Designing an antibody against a murein L,D-transpeptidase

The target is a murein L,D-transpeptidase from Chloroflexota, or possibly one domain of it. Enzymes of this family cross-link the bacterial cell wall.

Target sequence: MPDPNPPAIPGPDVAGERWIDVDIGRQTATAMVGERALYTAYVTTGKDGWETPLGTFHIISRVADETMTSAAIGAEEYYVLDHVLYTQYFTTRGHALHLNYWRENYYFGRIRSSHGCVGMRLADAKFFWDFATFGTRVVVR

The site consists mostly of loops, with some helix, and mixes aromatic and aliphatic side chains with charges of both signs. The binder is an antibody Fv, numbered sequentially along each chain rather than by an antibody scheme.

Starting design: VH: QVQLQQSGAELVRPGTSVKVSCKASGYTDDDASIEWIKQRPGQGLEWIGVILVEVGVSNYNEKFRVKATLTADKSSSTAYMQLSSLTSDDSAVYFCARETPLYWGQGTLVTVSA VL: DIVMTQAAPSVPVTPGESVSISCRSSKSLLIDGGDDDLFWFLQRPGQSPQVLIYRASNRFSGVPDRFSGSGSGTAFTLRISRVEAEDVGVYYCMQSDHLPRTFGSGTRLEIK

Modelled complex:
Amino acid sequence: MPDPNPPAIPGPDVAGERWIDVDIGRQTATAMVGERALYTAYVTTGKDGWETPLGTFHIISRVADETMTSAAIGAEEYYVLDHVLYTQYFTTRGHALHLNYWRENYYFGRIRSSHGCVGMRLADAKFFWDFATFGTRVVVR
Amino acid sequence: QVQLQQSGAELVRPGTSVKVSCKASGYTDDDASIEWIKQRPGQGLEWIGVILVEVGVSNYNEKFRVKATLTADKSSSTAYMQLSSLTSDDSAVYFCARETPLYWGQGTLVTVSA
Amino acid sequence: DIVMTQAAPSVPVTPGESVSISCRSSKSLLIDGGDDDLFWFLQRPGQSPQVLIYRASNRFSGVPDRFSGSGSGTAFTLRISRVEAEDVGVYYCMQSDHLPRTFGSGTRLEIK
Repeated sequence: MPDPNPPAIPGPDVAGERWIDVDIGRQTATAMVGERALYTAYVTTGKDGWETPLGTFHIISRVADETMTSAAIGAEEYYVLDHVLYTQYFTTRGHALHLNYWRENYYFGRIRSSHGCVGMRLADAKFFWDFATFGTRVVVR
Repeated sequence: QVQLQQSGAELVRPGTSVKVSCKASGYTDDDASIEWIKQRPGQGLEWIGVILVEVGVSNYNEKFRVKATLTADKSSSTAYMQLSSLTSDDSAVYFCARETPLYWGQGTLVTVSA
Repeated sequence: DIVMTQAAPSVPVTPGESVSISCRSSKSLLIDGGDDDLFWFLQRPGQSPQVLIYRASNRFSGVPDRFSGSGSGTAFTLRISRVEAEDVGVYYCMQSDHLPRTFGSGTRLEIK
């Protein structure tokens, strides 16, 4: 279970690469410093037919508050999601870590339910926003 | 135990506005999202929208985007819904709910009468 | 919007009988390997709706085991074994896969 009181983000002089380890099977995202796990959050990743892509990626865009639409990705299902906070894109196809304030708390850490993104609760989304930056490595496995 | 207490019944005139409240208790959860649902007499349920109380961000059913405004006061764990330009079609019981929507408030009857 | 259809507006029943209530969605609600994002609620007269089933087949805490949910994709069934007088009310299905959340029109359970 993720710690409800996440630790402080290490300063820039602390040794070890900051990166994010997304474990699809466990529905977790872990903030890593080198090989040390700093913090693990429960997440909800892409549902059947909308799987979050596996592989190694890097944060390529960060948007603090945005409206997400399905039209931008050509999805059959139209949706508009207002005020999606702490969005960090890691593919050019629109996959991101971001706040999900509309999904049941039970789903996080248990059930894949998104359209491909890594959905997070507010405190976790803010933690990963403060932890990561442009270029932070994201491994999805 | 989660509790959602809603404000009392409202009798209001057409063309005015009304603001109803929903106070959450039994938690200290920063991720409190409150949803609002409308039920007209003898009719089914319509989802209005959701608000994340801690930061005040909200998302609406497009049908209600002009009619309803969702706000929140995080210090009191209270969500509010304001209904504007009231007509008889707005006469309904309005529920708040939490956990999509596993926990429901008792409902607030709004009656719009000339 | 995903349209939720409950074809039967009411179902009469004699206490002790079993009944089934159907719900269909305009799009698949399948989310994660056999889970579907579908809820069943009961609204008893004069009360708020209460959840019975979440994710199509999981009983919410405190719900008697004579309530069961089944189905997947676009077709779902709530079964009530051995109906009791306290089961009278309107049963709604709801999808939670896609905003806005949408409800079926309800099926009223009536005692003969």

All structures and binding outcomes here are computed predictions, and none is an experimental measurement.

At the start, the heavy chain's CDR-H2 gathers around target Tyr101 and Leu122, while the light chain meets target Lys47, Trp102, Arg103, Tyr107 and their neighbours. Each variant is compared with the parent, the best design so far.

1. Problem: Light-chain Asp32 lies against target Ile111 and near Asp48, and forms a salt bridge and hydrogen bond with Arg112. Light-chain Arg55 rests on target Tyr106, Tyr107 and Ile111, and light-chain Leu99 on Trp102. What does light-chain D32G/R55N/L99R do?

Solution: Predicted affinity is about the same, and the parent stays. Gly32 hydrogen-bonds to Arg112 backbone to backbone, Asn55 hydrogen-bonds to both tyrosines, and Arg99 lies against target Tyr79 and Trp102. The new contacts may offset the lost ones.

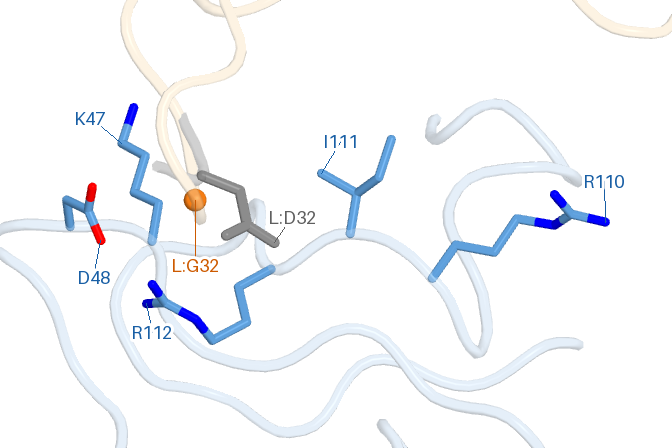
Light-chain D32G with target Asp48, Ile111 and Arg112, showing the old side chain in gray, the new in orange and target residues in blue. Dashes in these pictures mark polar contacts in a single prediction; the text follows the consensus of the predictions, so the two can differ.

2. Problem: Light-chain Asp37 forms a salt bridge with target Arg103, sits near Glu104, and both touches and hydrogen-bonds to Tyr107. Light-chain Leu99 contacts target Trp102. How does light-chain D37K/L99I fare?

Solution: The predicted effect is strongly negative, and the model cannot place the antibody reliably. A long, positive lysine beside Arg103 is a plausible cause, though the isoleucine could contribute.

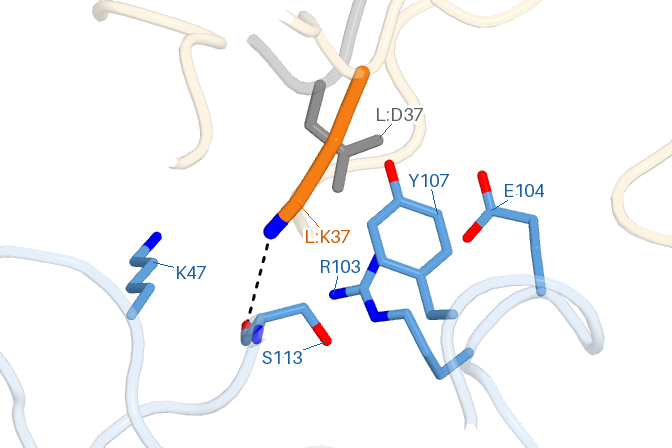
Light-chain D37K with target Arg103, Glu104 and Tyr107.

3. Problem: Light-chain Asp32 and Asp37 pair with target Arg112 and Arg103, respectively. What follows from light-chain D32K/D37Y?

Solution: Predicted affinity decreases sharply, with no dependable binding geometry. Lysine may repel Arg112, and tyrosine may crowd the space beside Arg103 and Tyr107. The two effects cannot be separated.

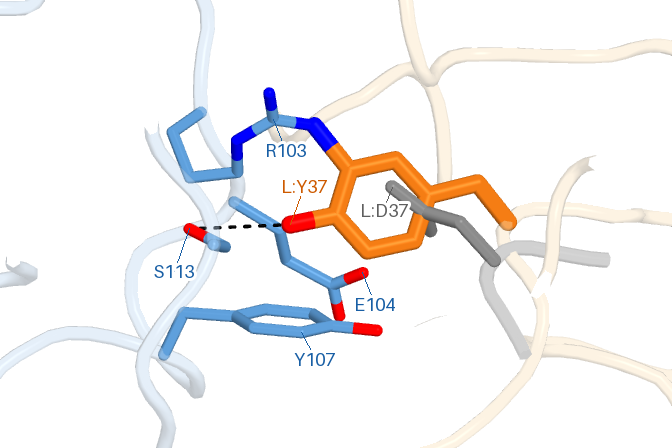
Light-chain D37Y with target Arg103, Glu104 and Tyr107.

4. Problem: Heavy-chain Val55 touches target Leu122, light-chain Lys27 touches Glu77, and light-chain Asp32 pairs with Arg112. What happens with heavy-chain V55D and light-chain K27Y/D32Q?

Solution: This variant comes out far behind in the prediction, and its placement is uncertain. Setting a charge against hydrophobic Leu122 may be costly, but either light-chain mutation could also be responsible.

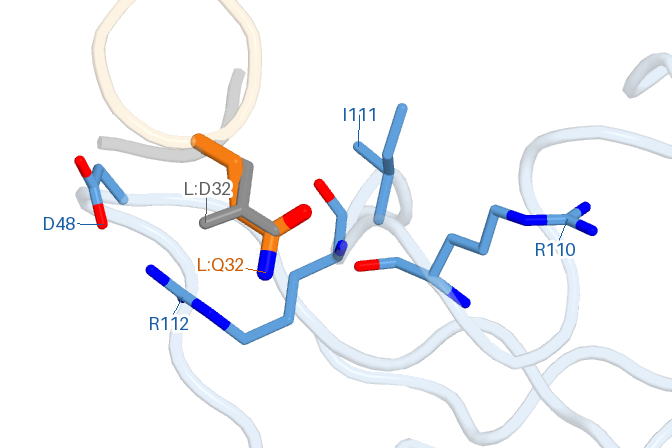
Light-chain D32Q with target Asp48, Ile111 and Arg112.

5. Problem: Light-chain Asp97 forms a salt bridge with target Lys47. What is the effect of light-chain D97N, which keeps the shape but removes the charge?

Solution: Predicted affinity is essentially unchanged, so the parent remains. Asn97 hydrogen-bonds to Lys47 through both side chain and backbone, which suggests that a neutral polar partner is enough.

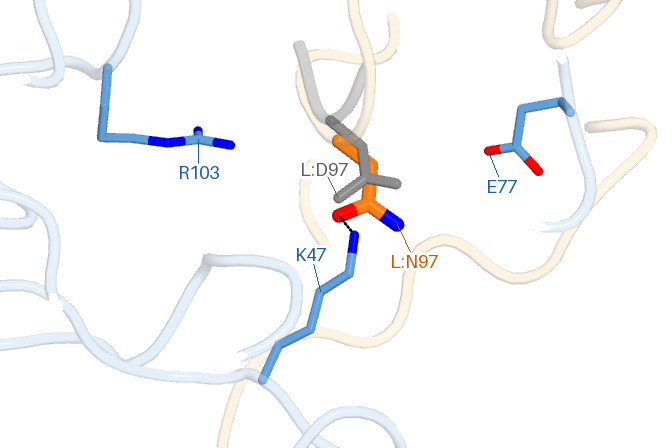
Light-chain D97N with target Lys47, Glu77 and Arg103.

6. Problem: The backbone of heavy-chain Ser58 hydrogen-bonds to target Tyr101. Light-chain His98 rests on target Tyr79 and hydrogen-bonds to the Tyr78 backbone. How do heavy-chain S58L and light-chain H98W compare with the parent?

Solution: Predicted affinity is much lower, and no trustworthy complex emerges. Both mutations add bulk, which might disturb the loop beside Tyr101 or crowd Tyr79.

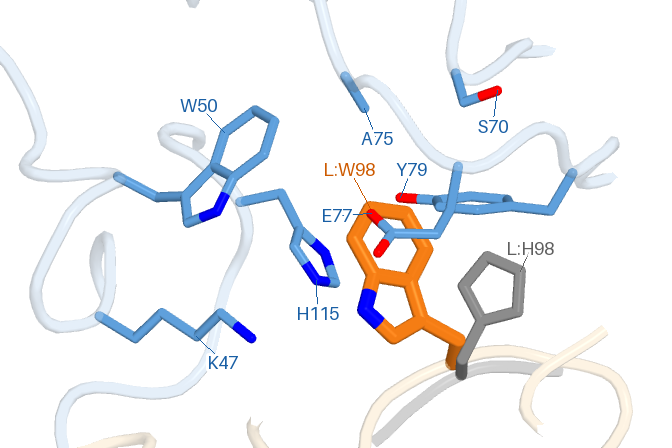
Light-chain H98W with target Lys47, Glu77 and Tyr79.

7. Problem: Light-chain His98 contacts target Tyr78 and Tyr79. What does light-chain H98Q do alone?

Solution: The predicted effect is positive, and this variant becomes the parent. Gln98 only grazes target Glu77 and Tyr79. Elsewhere, heavy-chain Asp29 gains a salt bridge with target Arg121, and light-chain Ser96 a hydrogen bond with Glu104. Removing the ring may let the antibody settle differently, since the local contacts do not explain the gain.

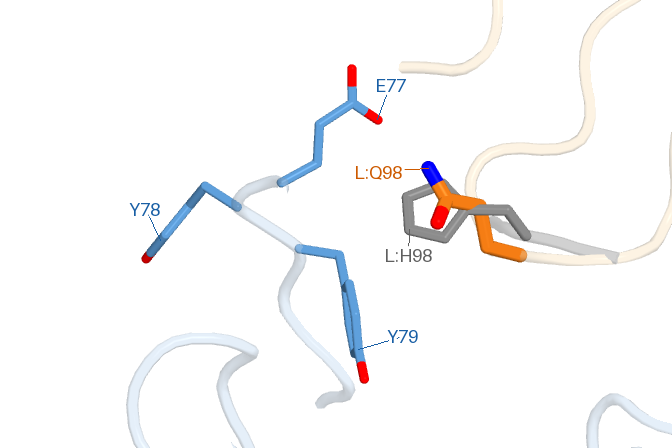
Light-chain H98Q with target Glu77, Tyr78 and Tyr79.

8. Problem: Heavy-chain Asp31 touches target Leu122 and hydrogen-bonds to its backbone. Light-chain Ile31 lies against target Lys47, Tyr107 and Ile111, with a backbone hydrogen bond to Asp48. What comes of heavy-chain D31N with light-chain I31L?

Solution: The prediction puts this variant about level with the parent, which stays. Asn31 keeps the hydrogen bond to Leu122, adds one to target Asn105 and touches Arg121, while the heavy-chain Asp29 salt bridge disappears. Leu31 trades Lys47 for target Ser113. These conservative mutations seem to preserve the main interactions.

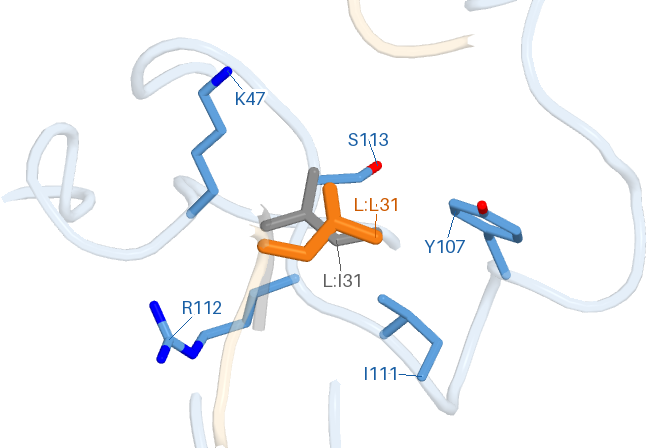
Light-chain I31L with target Lys47, Tyr107, Ile111 and Ser113.

9. Problem: Light-chain Asp32 pairs with target Arg112, touches Ile111 and sits near the negative Asp48. How does light-chain D32S fare?

Solution: Predicted affinity hardly moves, and the mutation is not kept. Ser32 still touches Arg112 and hydrogen-bonds to its backbone, though light-chain Gly33 loses a hydrogen bond to Asp48. The salt bridge appears dispensable, perhaps because repulsion from Asp48 leaves with it.

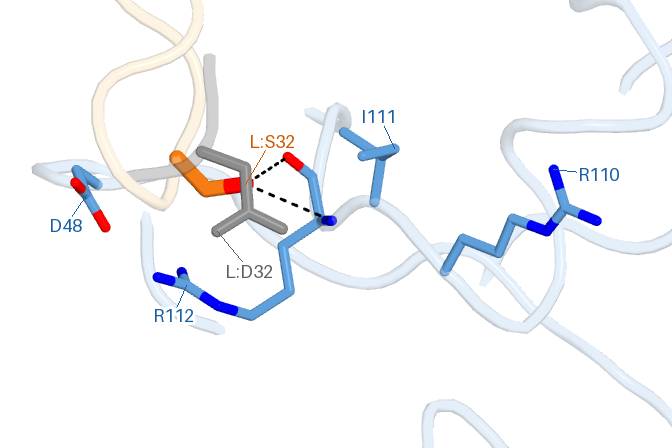
Light-chain D32S with target Asp48, Ile111 and Arg112.

10. Problem: Heavy-chain Ser33 hydrogen-bonds to the backbone of target Tyr101. Light-chain Asp35 skims target Ile111, and light-chain Asp97 pairs with Lys47. What do heavy-chain S33T and light-chain D35E/D97E do?

Solution: The predicted effect is neutral, leaving the parent in place. Thr33 loses the hydrogen bond, and Glu35 remains peripheral. Glu97 keeps the salt bridge and adds a backbone hydrogen bond to target Arg103, while light-chain Ile31 shifts from Lys47 and Asp48 toward Ser113. Gains and losses probably balance.

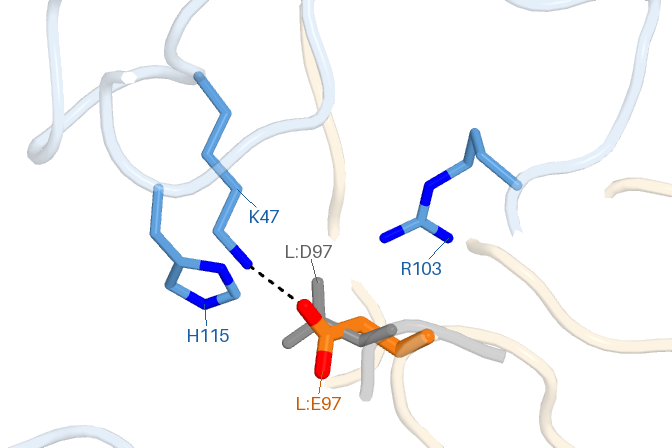
Light-chain D97E with target Lys47, Arg103 and His115.

11. Problem: Heavy-chain Ser58 hydrogen-bonds to target Tyr101 through its backbone, and heavy-chain Asn59 lies against the same residue. What happens with heavy-chain S58K/N59D?

Solution: Predicted affinity decreases steeply, and the model finds no convincing arrangement. Asp59 may be repelled by nearby target Asp82. This variant also shares an enlarged residue 58 with variant 6, although neither isolates that change.

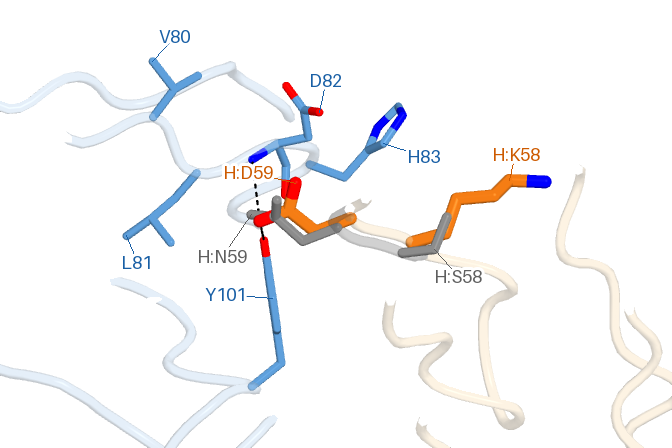
Heavy-chain S58K/N59D with target Asp82, His83 and Tyr101.

12. Problem: Light-chain Asp32 pairs with target Arg112, while light-chain Asp35 brushes Ile111 and Gln98 brushes Glu77 and Tyr79. What follows from light-chain D32S/D35E/Q98E?

Solution: Predicted affinity increases, and all three mutations pass into the new parent. Ser32 holds Arg112 as in variant 9, Glu35 makes no lasting contact, and Glu98 sits near the like-charged target Glu77. The heavy-chain Asp29 salt bridge and light-chain Gly33 hydrogen bond are lost. These contacts do not account for the improvement, and no single mutation can be credited.

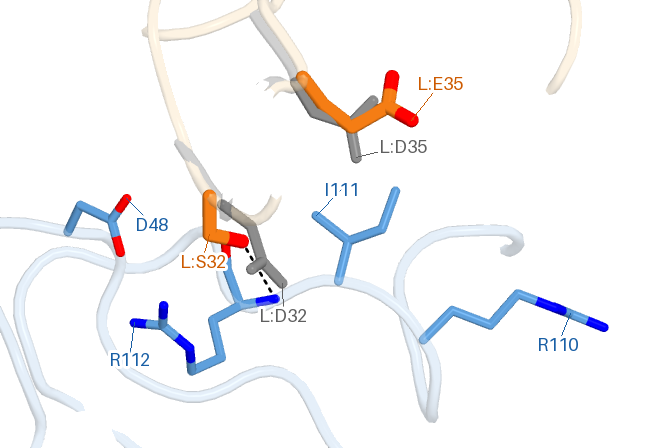
Light-chain D32S/D35E with target Asp48, Ile111 and Arg112.

13. Problem: Heavy-chain Asp31 contacts target Arg121 and Leu122. Light-chain Ile31 contacts target Lys47, Asp48, Tyr107 and Ile111, and light-chain Gly33 just reaches Asp48. How do heavy-chain D31N and light-chain I31L/G33N fare?

Solution: The predicted effect is strongly negative. The antibody shifts, leaving Asn31 with only glancing contacts. Leu31 loses Lys47 and Asp48, Asn33 meets Ile111, and heavy-chain Glu99 lets go of target Asn105. The other two mutations are tolerated in variant 8, so the loop may need glycine's flexibility at 33, although the parent also differs.

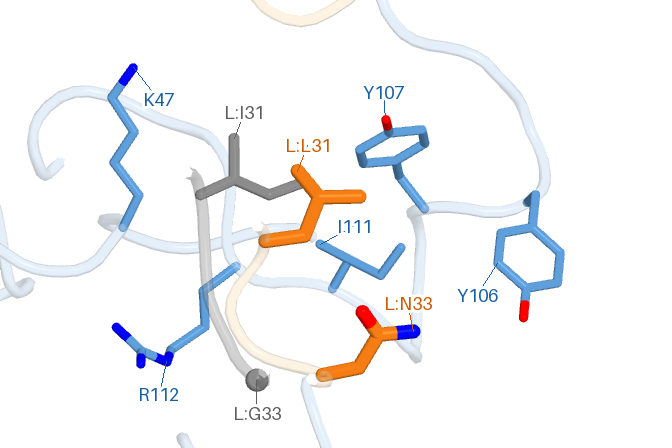
Light-chain I31L/G33N with target Lys47, Tyr107 and Ile111.

14. Problem: Heavy-chain Ala32 has no consistent target contact. Light-chain Asp37 pairs with target Arg103, hydrogen-bonds to Tyr107 and lies near Glu104. What do heavy-chain A32L and light-chain D37A do?

Solution: The variant comes out ahead in the prediction, and both mutations are kept. Leu32 also lacks a consistent contact, and Ala37 only skims Tyr107. Heavy-chain Asp30 gains a salt bridge with target Arg121, heavy-chain Leu102 meets Tyr106, and light-chain Asp97 adds a backbone hydrogen bond to Arg103. Alanine may relieve crowding and repulsion from Glu104, or leucine may reshape CDR-H1.

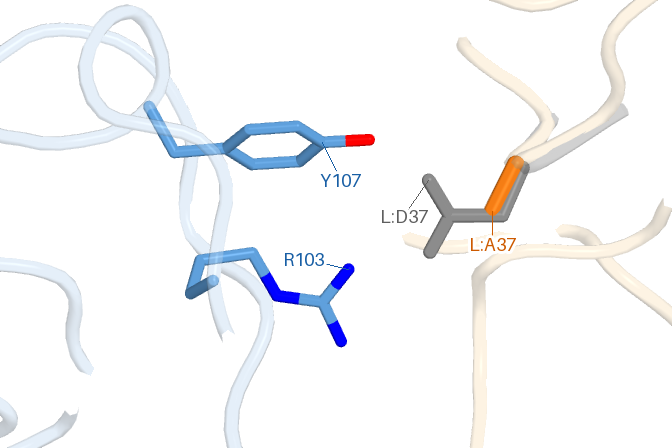
Light-chain D37A with target Arg103 and Tyr107.

Variant 14 is the best design overall, with a confidently modelled interface and much higher predicted affinity than the start. It carries heavy-chain A32L and light-chain D32S/D35E/D37A/H98E.

Final design: VH: QVQLQQSGAELVRPGTSVKVSCKASGYTDDDLSIEWIKQRPGQGLEWIGVILVEVGVSNYNEKFRVKATLTADKSSSTAYMQLSSLTSDDSAVYFCARETPLYWGQGTLVTVSA VL: DIVMTQAAPSVPVTPGESVSISCRSSKSLLISGGEDALFWFLQRPGQSPQVLIYRASNRFSGVPDRFSGSGSGTAFTLRISRVEAEDVGVYYCMQSDELPRTFGSGTRLEIK

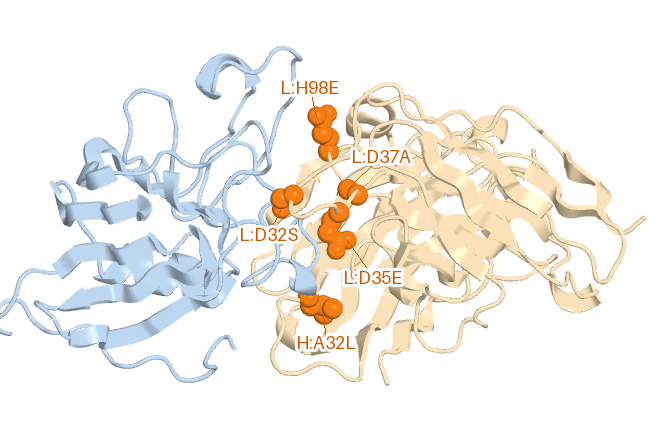
The whole final complex, with the target pale blue, the binder pale orange and side chains that differ from the start as orange spheres.

What does this target want? The predictions favor hydrophobic heavy-chain Val50, Leu52, Val55 and Val57 over the patch containing target Tyr101 and Leu122, with small Ser58 and neutral Asn59 alongside. Heavy-chain Asp30 and Arg65 supply opposite charges for target Arg121 and Asp82, and heavy-chain Glu99 hydrogen-bonds to Asn105. Many of these are retained contacts rather than individually tested needs.

On the light chain, the predictions favor an aliphatic residue at 31 against target Tyr107, glycine at 33, and small residues at 32 and 37. Arg55 covers target Tyr106 and Tyr107, and Leu99 covers Trp102. Position 97 suits a polar or acidic partner for target Lys47, and 98 suits glutamine or glutamate. The salt bridges from 32, 37 and 97 all appear expendable.

The predictions argue against long or bulky side chains at light-chain 32 and 37 or heavy-chain 58, tryptophan at light-chain 98, and acids at heavy-chain 55 or 59. Each warning remains tentative because it comes from combined mutations.